The DUF1311 domain-containing protein from Escherichia fergusonii presents a helical surface on which aromatic and aliphatic side chains lie among arginines and other polar groups. A binder has to cover the greasy patches while leaving the polar groups either paired or open to water. The binder here is a 90-residue miniprotein, and each variant is compared with the parent sequence, meaning the best design up to that point. All structures and binding effects are computed, and confirming them would take experiments.

Target sequence: MRVKKIFLMVLSFFFISVSHGASSEYDINVDDCDPILLNQGERYWCLMNKYHESALILQKTEKEAEAKLARMDKEHSYTLIEHEEPKLIYDSYTHRALEQFPELHIKYILHRQNQCSYAVLRLGEVPGNHLAIARLYCMIDMNLTQIKWIKDSI

Starting binder sequence: MTLKERARALAQSMLDEIRERAESGDVGNVSDSDVEFLIGLFEESLEVIDAVDDPKAYVVLLENLVEFFLGFSGDSEEYEEAYERLRAEA

The two are predicted to dock like this:
């Protein structure tokens, strides 16, 4: 019985991973910046463009999620009469989520930059634009992952 | 000046130069959309610097900004030297 529970949890992880499939909905494809097609200078600006697109989509996604949280917070509020005075009561969970949202944005950006700094540093000393290109790949991937996470959690 | 104020000033100095060169057309082969990206990146980093009290965070943000400024201008020696002084103190 314990072994069957463990196997079910492992299968659930595999299923969850598969359901997070492709990010094709956003149509940001870094393979367009392939080294077969482009030199290092061209790749740098190609990836800068892809990052810019991902950043704009992330910003839009964050604004839409915040707006949805604000609507839910209002819809879940109610008025309680306490000592003959009306008092507006918010759903504490939705209200706390809305209050945390700006902080999550800041923490995400810092987390992304820390992780992508590691991604660059682990390459060691390499010539040319390789470090900037590696950083851009990392930043794009993290933005696309964050966009999907926000959209799935609305 | 605090490390936070110096980090902010360094990031702002690079952003001001990007804006100045964009306004004067002194951007070489960099497109208008690439300049808008760079401005957005610097503004994003300034937002984080303002929001946290963490010298290690300032260092990692400035590392990124100096790298992108070099890609834009081809010359970042003055900013690299300022960054290295900040990193040494963080």
């Amino acid at each position: 019985m314990r072994v069957k529970k463990i196997f079910l949890m492992v299968l659930s992880f595999f299923f969850i991973s598969v359901s997070h499939g492709a990010s094709s909905e956003y149509d940001i494809n870094v393979d367009d910046c392939d080294p077969i097609l482009l030199n290092q200078g061209e790749r740098y600006w190609c990836l800068m463009n892809k990052y810019h697109e991902s950043a704009l989509i992330l910003q839009k996604t964050e604004k839409e999620a915040e707006a949805k949280l604000a609507r839910m917070d209002k819809e879940h509020s109610y008025t309680l009469i306490e000592h003959e005075e009306p008092k507006l009561i918010y759903d504490s969970y939705t209200h706390r989520a809305l209050e945390q949202f700006p902080e999550l944005h800041i923490k995400y950006i810092l987390h992304r930059q820390n992780q992508c700094s590691y991604a660059v540093l682990r390459l060691g000393e390499v010539p040319g634009n390789h470090l900037a290109i590696a950083r851009l790949y990392c930043m794009i991937d993290m933005n696309l992952t964050q966009i999907k996470w926000i959209k799935d959690s609305i | 000046m605090t490390l936070k104020e110096r980090a902010r000033a360094l990031a702002q100095s690079m952003l001001d130069e990007i804006r100045e060169r964009a306004e004067s057309g002194d951007v070489g082969n960099v497109s208008d959309s690439d300049v808008e990206f760079l401005i957005g990146l610097f503004e994003e980093s300034l937002e984080v610097i303002d929001a946290v009290d963490d010298p290690k965070a300032y260092v990692v943000l400035l590392e990124n900004l100096v790298e992108f400024f070099l890609g834009f201008s081809g010359d970042s020696e003055e900013y690299e030297e300022a960054y290295e002084r900040l990193r040494a103190e963080a």

## Variant 1: positions 63 and 68

Leucine in place of Glu63 and tryptophan in place of Phe68, both in the binder's third helix, are together predicted to impair binding. Glu63 hydrogen-bonds to target Ser117 and forms a salt bridge with target Arg135, and leucine can do neither. Tryptophan keeps the phenylalanine's contacts with target Tyr44, Met48, Arg135 and Leu136 but loses Met139. Either the lost polar pairing or the larger ring could be responsible, and neither mutation is kept.

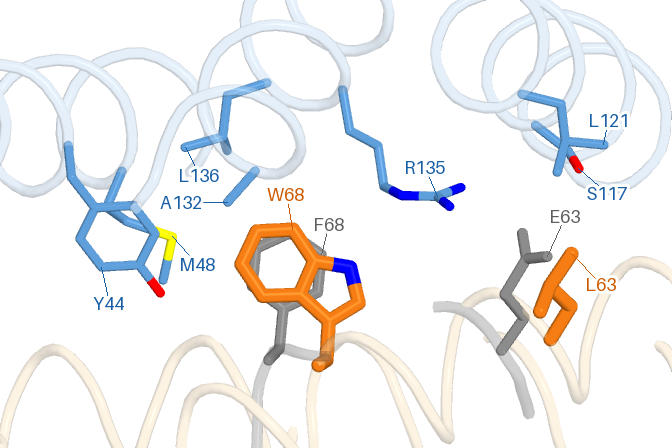
Leu63 and Trp68 near target Ser117, Arg135 and Tyr44, with old side chains gray, new ones orange and target residues blue. The close-ups each come from a single predicted structure, whose polar contacts are dashed; the description keeps to bonds found in a majority of the models.

## Variant 2: positions 34 and 44

With tryptophan in place of Asp34 and phenylalanine in place of Glu44, both in the second helix, predicted binding is severely impaired. In the parent sequence, Asp34 rests against target Trp45, while Glu44 touches target Ile109 and pairs with Arg112. The variant cannot be placed reliably on the target, so a lost salt bridge and excess bulk are only possible explanations. It is dropped.

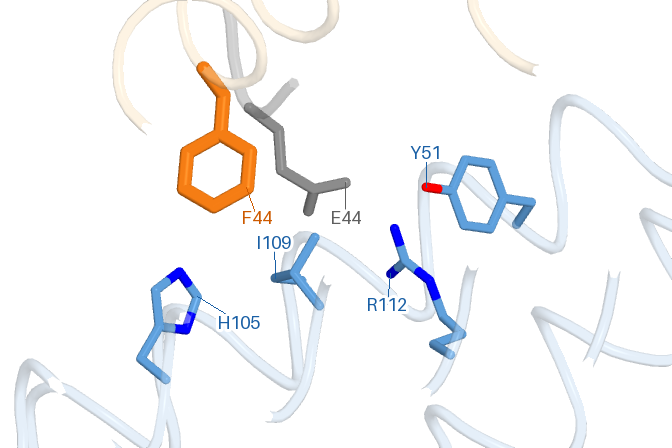
Phenylalanine in place of Glu44, with target Tyr51, Ile109 and Arg112.

## Variant 3: positions 33 and 34

Glutamate in place of Ser33 and asparagine in place of Asp34, in the second helix, are predicted to improve binding. Position 33 has no stable target contact before or after, and position 34 stays against target Trp45. Elsewhere, binder Phe68 gains a backbone hydrogen bond to target Tyr44 and contact with Ala132, and binder Phe72 meets Trp45. A neutral amide may suit the indole's neighborhood better than a carboxylate, although neither mutation is tested alone. Both enter the parent sequence.

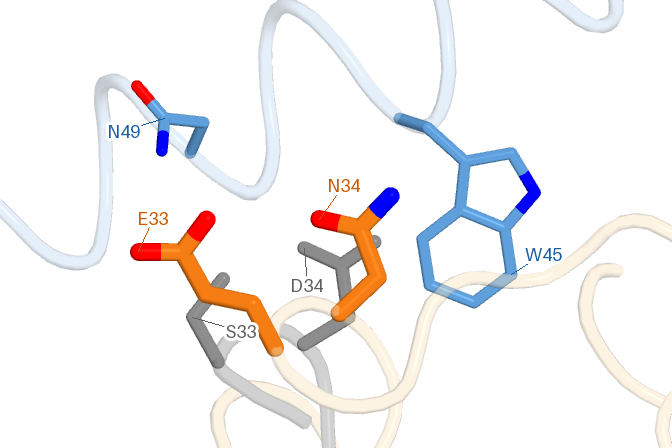
Glu33 and Asn34 of the binder, shown with target Trp45 and Asn49.

## Variant 4: position 72

Glycine in place of Phe72, in the third helix, leaves predicted binding about the same. The ring's packing against target Trp45 dwindles to a graze, while binder Asn64 and Glu67 gain hydrogen bonds to target Gln113 and the Ala132 backbone, respectively. These may offset the loss. Phe72 stays.

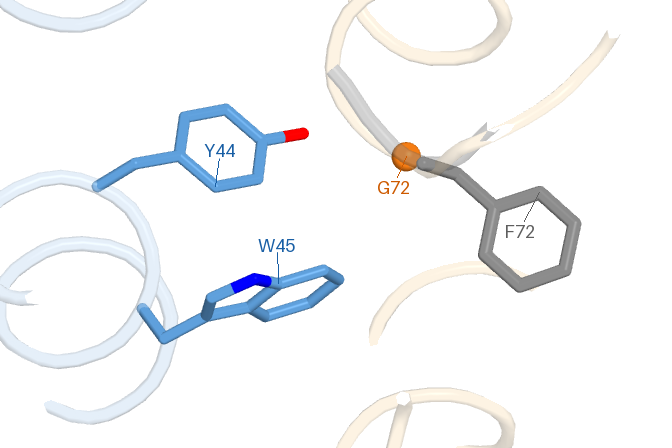
Glycine in place of Phe72, beside target Tyr44 and Trp45.

## Variant 5: position 67

Phenylalanine in place of Glu67, also in the third helix, is predicted to make little difference. Glutamate touches target Leu131 and forms a salt bridge with Arg135, whereas the ring lies against both and reaches Val120. Added nonpolar contact seems roughly to balance the lost charge pair, and the mutation is not kept.

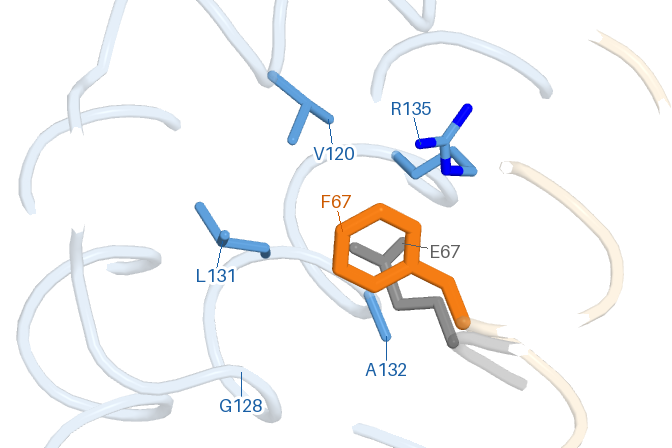
Phenylalanine in place of Glu67, with target Val120, Leu131 and Arg135.

## Variant 6: position 52

Tryptophan in place of Val52, in the loop between the second and third helices, is predicted to impair binding greatly. Valine only brushes target Ile106 and Leu110. Tryptophan presses against Lys107 and Leu110, and binder Ala57 loses its own contact with Leu110. The indole may crowd this edge of the interface, though the contacts alone hardly explain so large a penalty. Val52 remains.

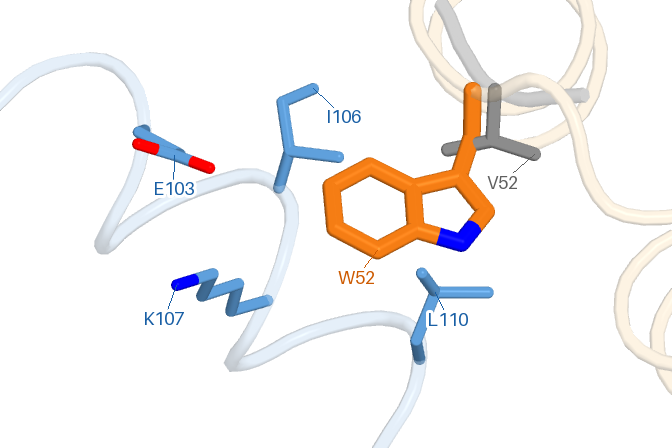
Tryptophan in place of Val52, near target Ile106, Lys107 and Leu110.

## Variant 7: position 71

Predicted binding holds steady with leucine in place of Gly71 in the third helix. Glycine scarcely reaches the target, while leucine settles against target Tyr44. However, binder Phe68 loses its hydrogen bond to Tyr44 and its contacts with target Ala132 and Met139, suggesting that one residue gains at its neighbor's expense. The parent sequence keeps glycine.

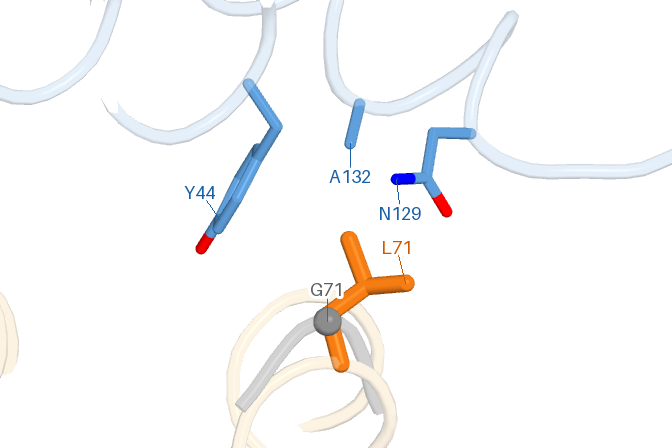
Leucine in place of Gly71, with target Tyr44, Asn129 and Ala132.

## Variant 8: position 37

Alanine in place of Phe37, in the second helix, is predicted to improve binding. The ring lies against target Met48, Asn49 and His52, and the methyl group still reaches Met48 and His52. Binder Asn64 also gains a hydrogen bond to target Arg135. A small, helix-favoring residue plausibly lets the two surfaces fit together more easily. Ala37 is carried forward.

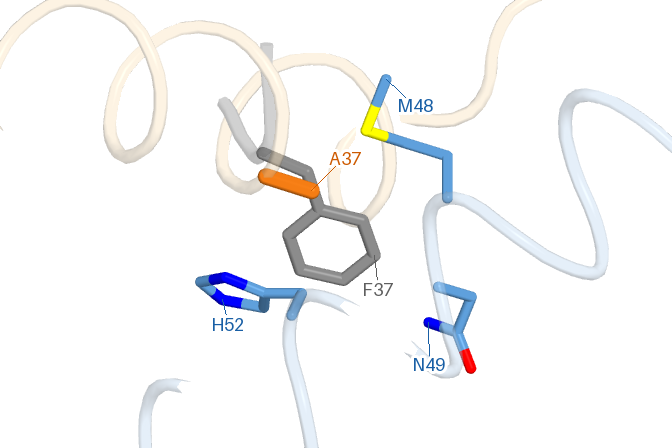
Alanine in place of Phe37, facing target Met48, Asn49 and His52.

## Variant 9: positions 34 and 37

Putting tyrosine in place of Asn34 and phenylalanine in place of Ala37 is predicted to impair binding. Position 34 leaves target Trp45 for Tyr44 and Met48, hydrogen-bonding to the former, and position 37 trades target His52 for Tyr51. Binder Val30 loses Trp45, and binder Glu44 and Asn64 lose hydrogen bonds. This fits the idea that the second helix has little room for rings here, but tyrosine's own share is unclear. Both mutations are set aside.

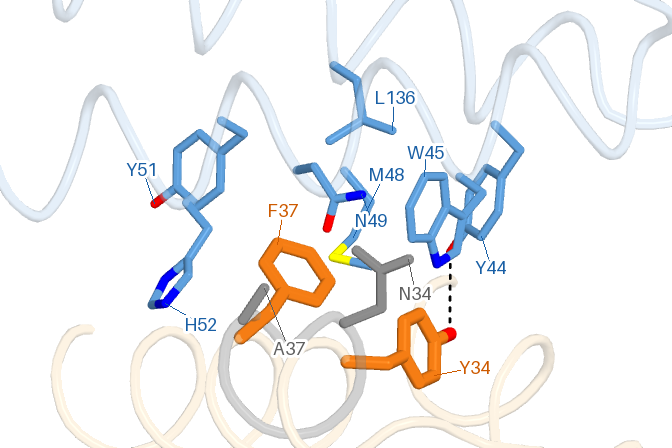
Tyr34 and Phe37 of the binder, with target Tyr44, Trp45, Met48 and Tyr51.

## Variant 10: positions 30 and 57

Leucine in place of Val30, in a loop, and glycine in place of Ala57, in the third helix, have no clear effect on predicted binding. Leucine covers target Trp45 as valine does, while glycine gives up most of alanine's contact with target Leu110. Binder Glu33 and Asn34 pick up contacts with target Asn49, perhaps compensating. Neither mutation is adopted.

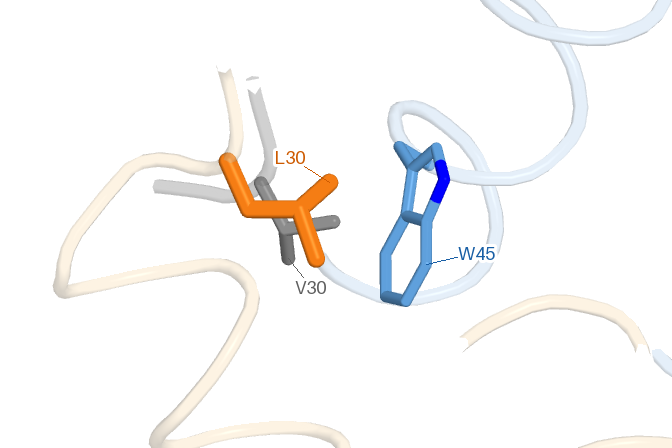
Leucine in place of Val30, beside target Trp45.

## Variant 11: position 57

On its own, glycine in place of Ala57 is also predicted to be neutral. Contact with target Leu110 again fades, this time with no gain elsewhere, so the methyl group appears to contribute little. Alanine is retained.

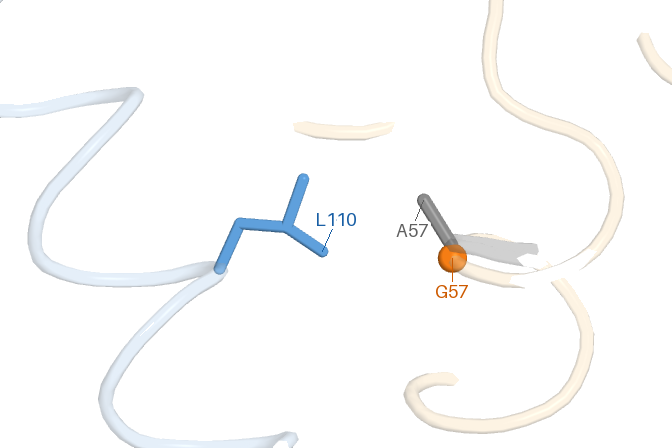
Glycine in place of Ala57, beside target Leu110.

## Variant 12: position 63

With valine in place of Glu63, predicted binding is essentially unchanged. The hydrogen bond to target Ser117 and the salt bridge to Arg135 disappear, while binder Leu38 and Leu41 gain packing against target Trp45 and Met48, respectively. Glu63 stays, but its apparent dispensability hints that the tryptophan contributes to the penalty in variant 1.

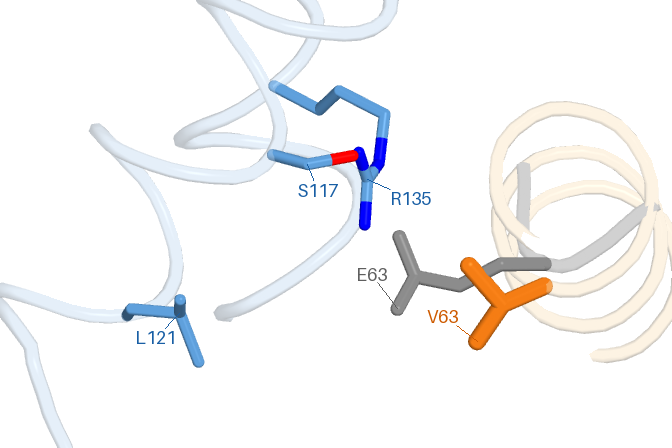
Valine in place of Glu63, with target Ser117, Leu121 and Arg135.

## Variant 13: positions 44 and 64

Leucine in place of Glu44 and arginine in place of Asn64 give a variant predicted to bind about as well as the parent sequence. The binder shifts, and position 44 exchanges target Tyr51, Ile109 and its Arg112 salt bridge for Ala55, Leu56 and Gln59. In the third helix, Arg64 hydrogen-bonds to target Gln113 but brings positive charge close to Arg135. Binder Glu47 and Val48 lose target Ile106. The shifted arrangement seems an even trade and is not kept.

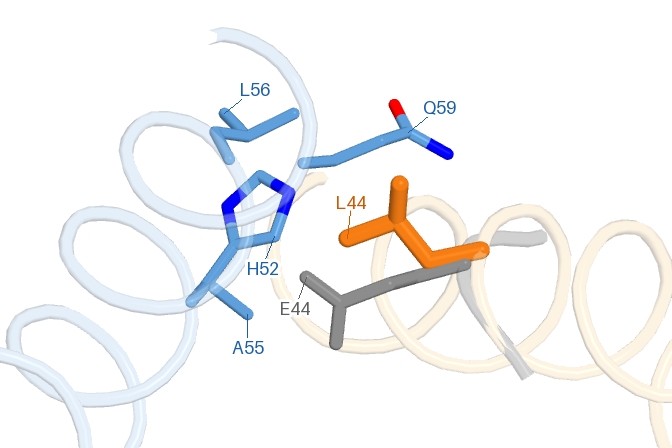
Leucine in place of Glu44 near target Ala55, Leu56 and Gln59, with the old binder overlaid on the new pose.

## Variant 14: position 64

Phenylalanine in place of Asn64 is predicted neither to improve nor to impair binding. The hydrogen bond to target Arg135 gives way to broader packing across Gln113, Cys116, Ser117, Arg135 and Met139. This partly polar patch apparently accepts either chemistry, and Asn64 remains.

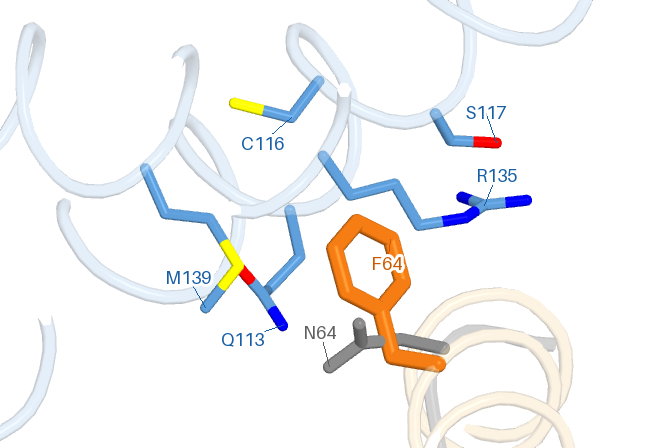
Phenylalanine in place of Asn64, among target Gln113, Cys116, Arg135 and Met139.

## Variant 15: position 68

Alanine in place of Phe68 is predicted to improve binding. The ring contacts target Tyr44, Met48, Ala132, Arg135, Leu136 and Met139, whereas alanine merely grazes Tyr44 and Met48. Binder Asn64 loses its hydrogen bond to Arg135, but the second helix gains: Asn34 hydrogen-bonds to target Asn49, Leu38 meets Trp45 and Leu41 meets Met48. The ring may have been propping that helix away from the target. Ala68 is kept.

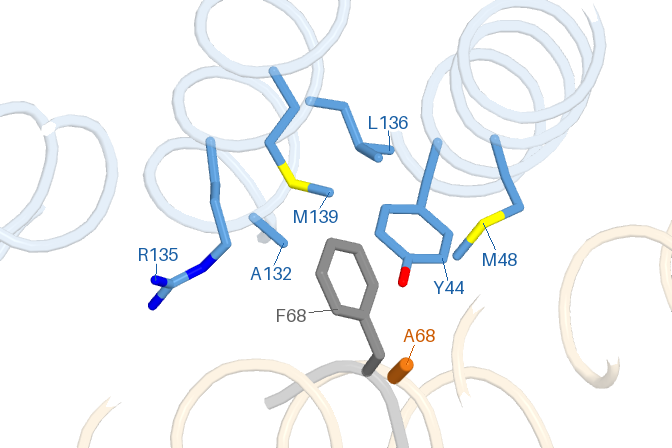
Alanine in place of Phe68, with target Tyr44, Met48, Arg135 and Met139.

## What the target favors

Variant 15 is the best overall. It carries Glu33, Asn34, Ala37 and Ala68, and is predicted to bind far better than the starting design, with a confidently modelled interface.

Final binder sequence: MTLKERARALAQSMLDEIRERAESGDVGNVSDENVEALIGLFEESLEVIDAVDDPKAYVVLLENLVEAFLGFSGDSEEYEEAYERLRAEA

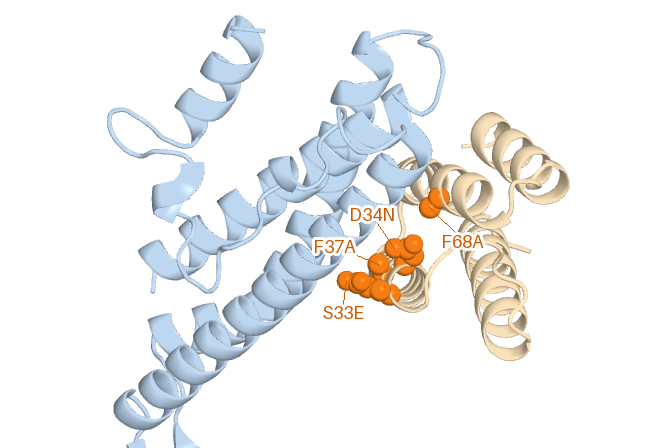
The final complex, with the target pale blue, the binder pale orange and side chains that differ from the start as orange spheres.

The predictions favor two binder helices carrying mostly modest nonpolar side chains against the target. Binder Val30, Leu38 and Phe72 cover target Trp45, binder Ala37 and Leu41 cover the patch around target Met48, and binder Val48 and Ala51 meet target Ile106. Polar partners complete the interface: binder Asn34 with target Asn49, Glu44 with Tyr51 and Arg112, and Glu63 and Glu67 with Arg135. Either of those last two glutamates can be replaced at little predicted cost, as can Asn64 or Phe72.

The clearest predicted preference is for alanine over phenylalanine at binder positions 37 and 68, even though the rings touch more of the target. The predictions argue against tryptophan at position 52 and, less conclusively because those mutations come in pairs, against aromatic residues at positions 34 and 44.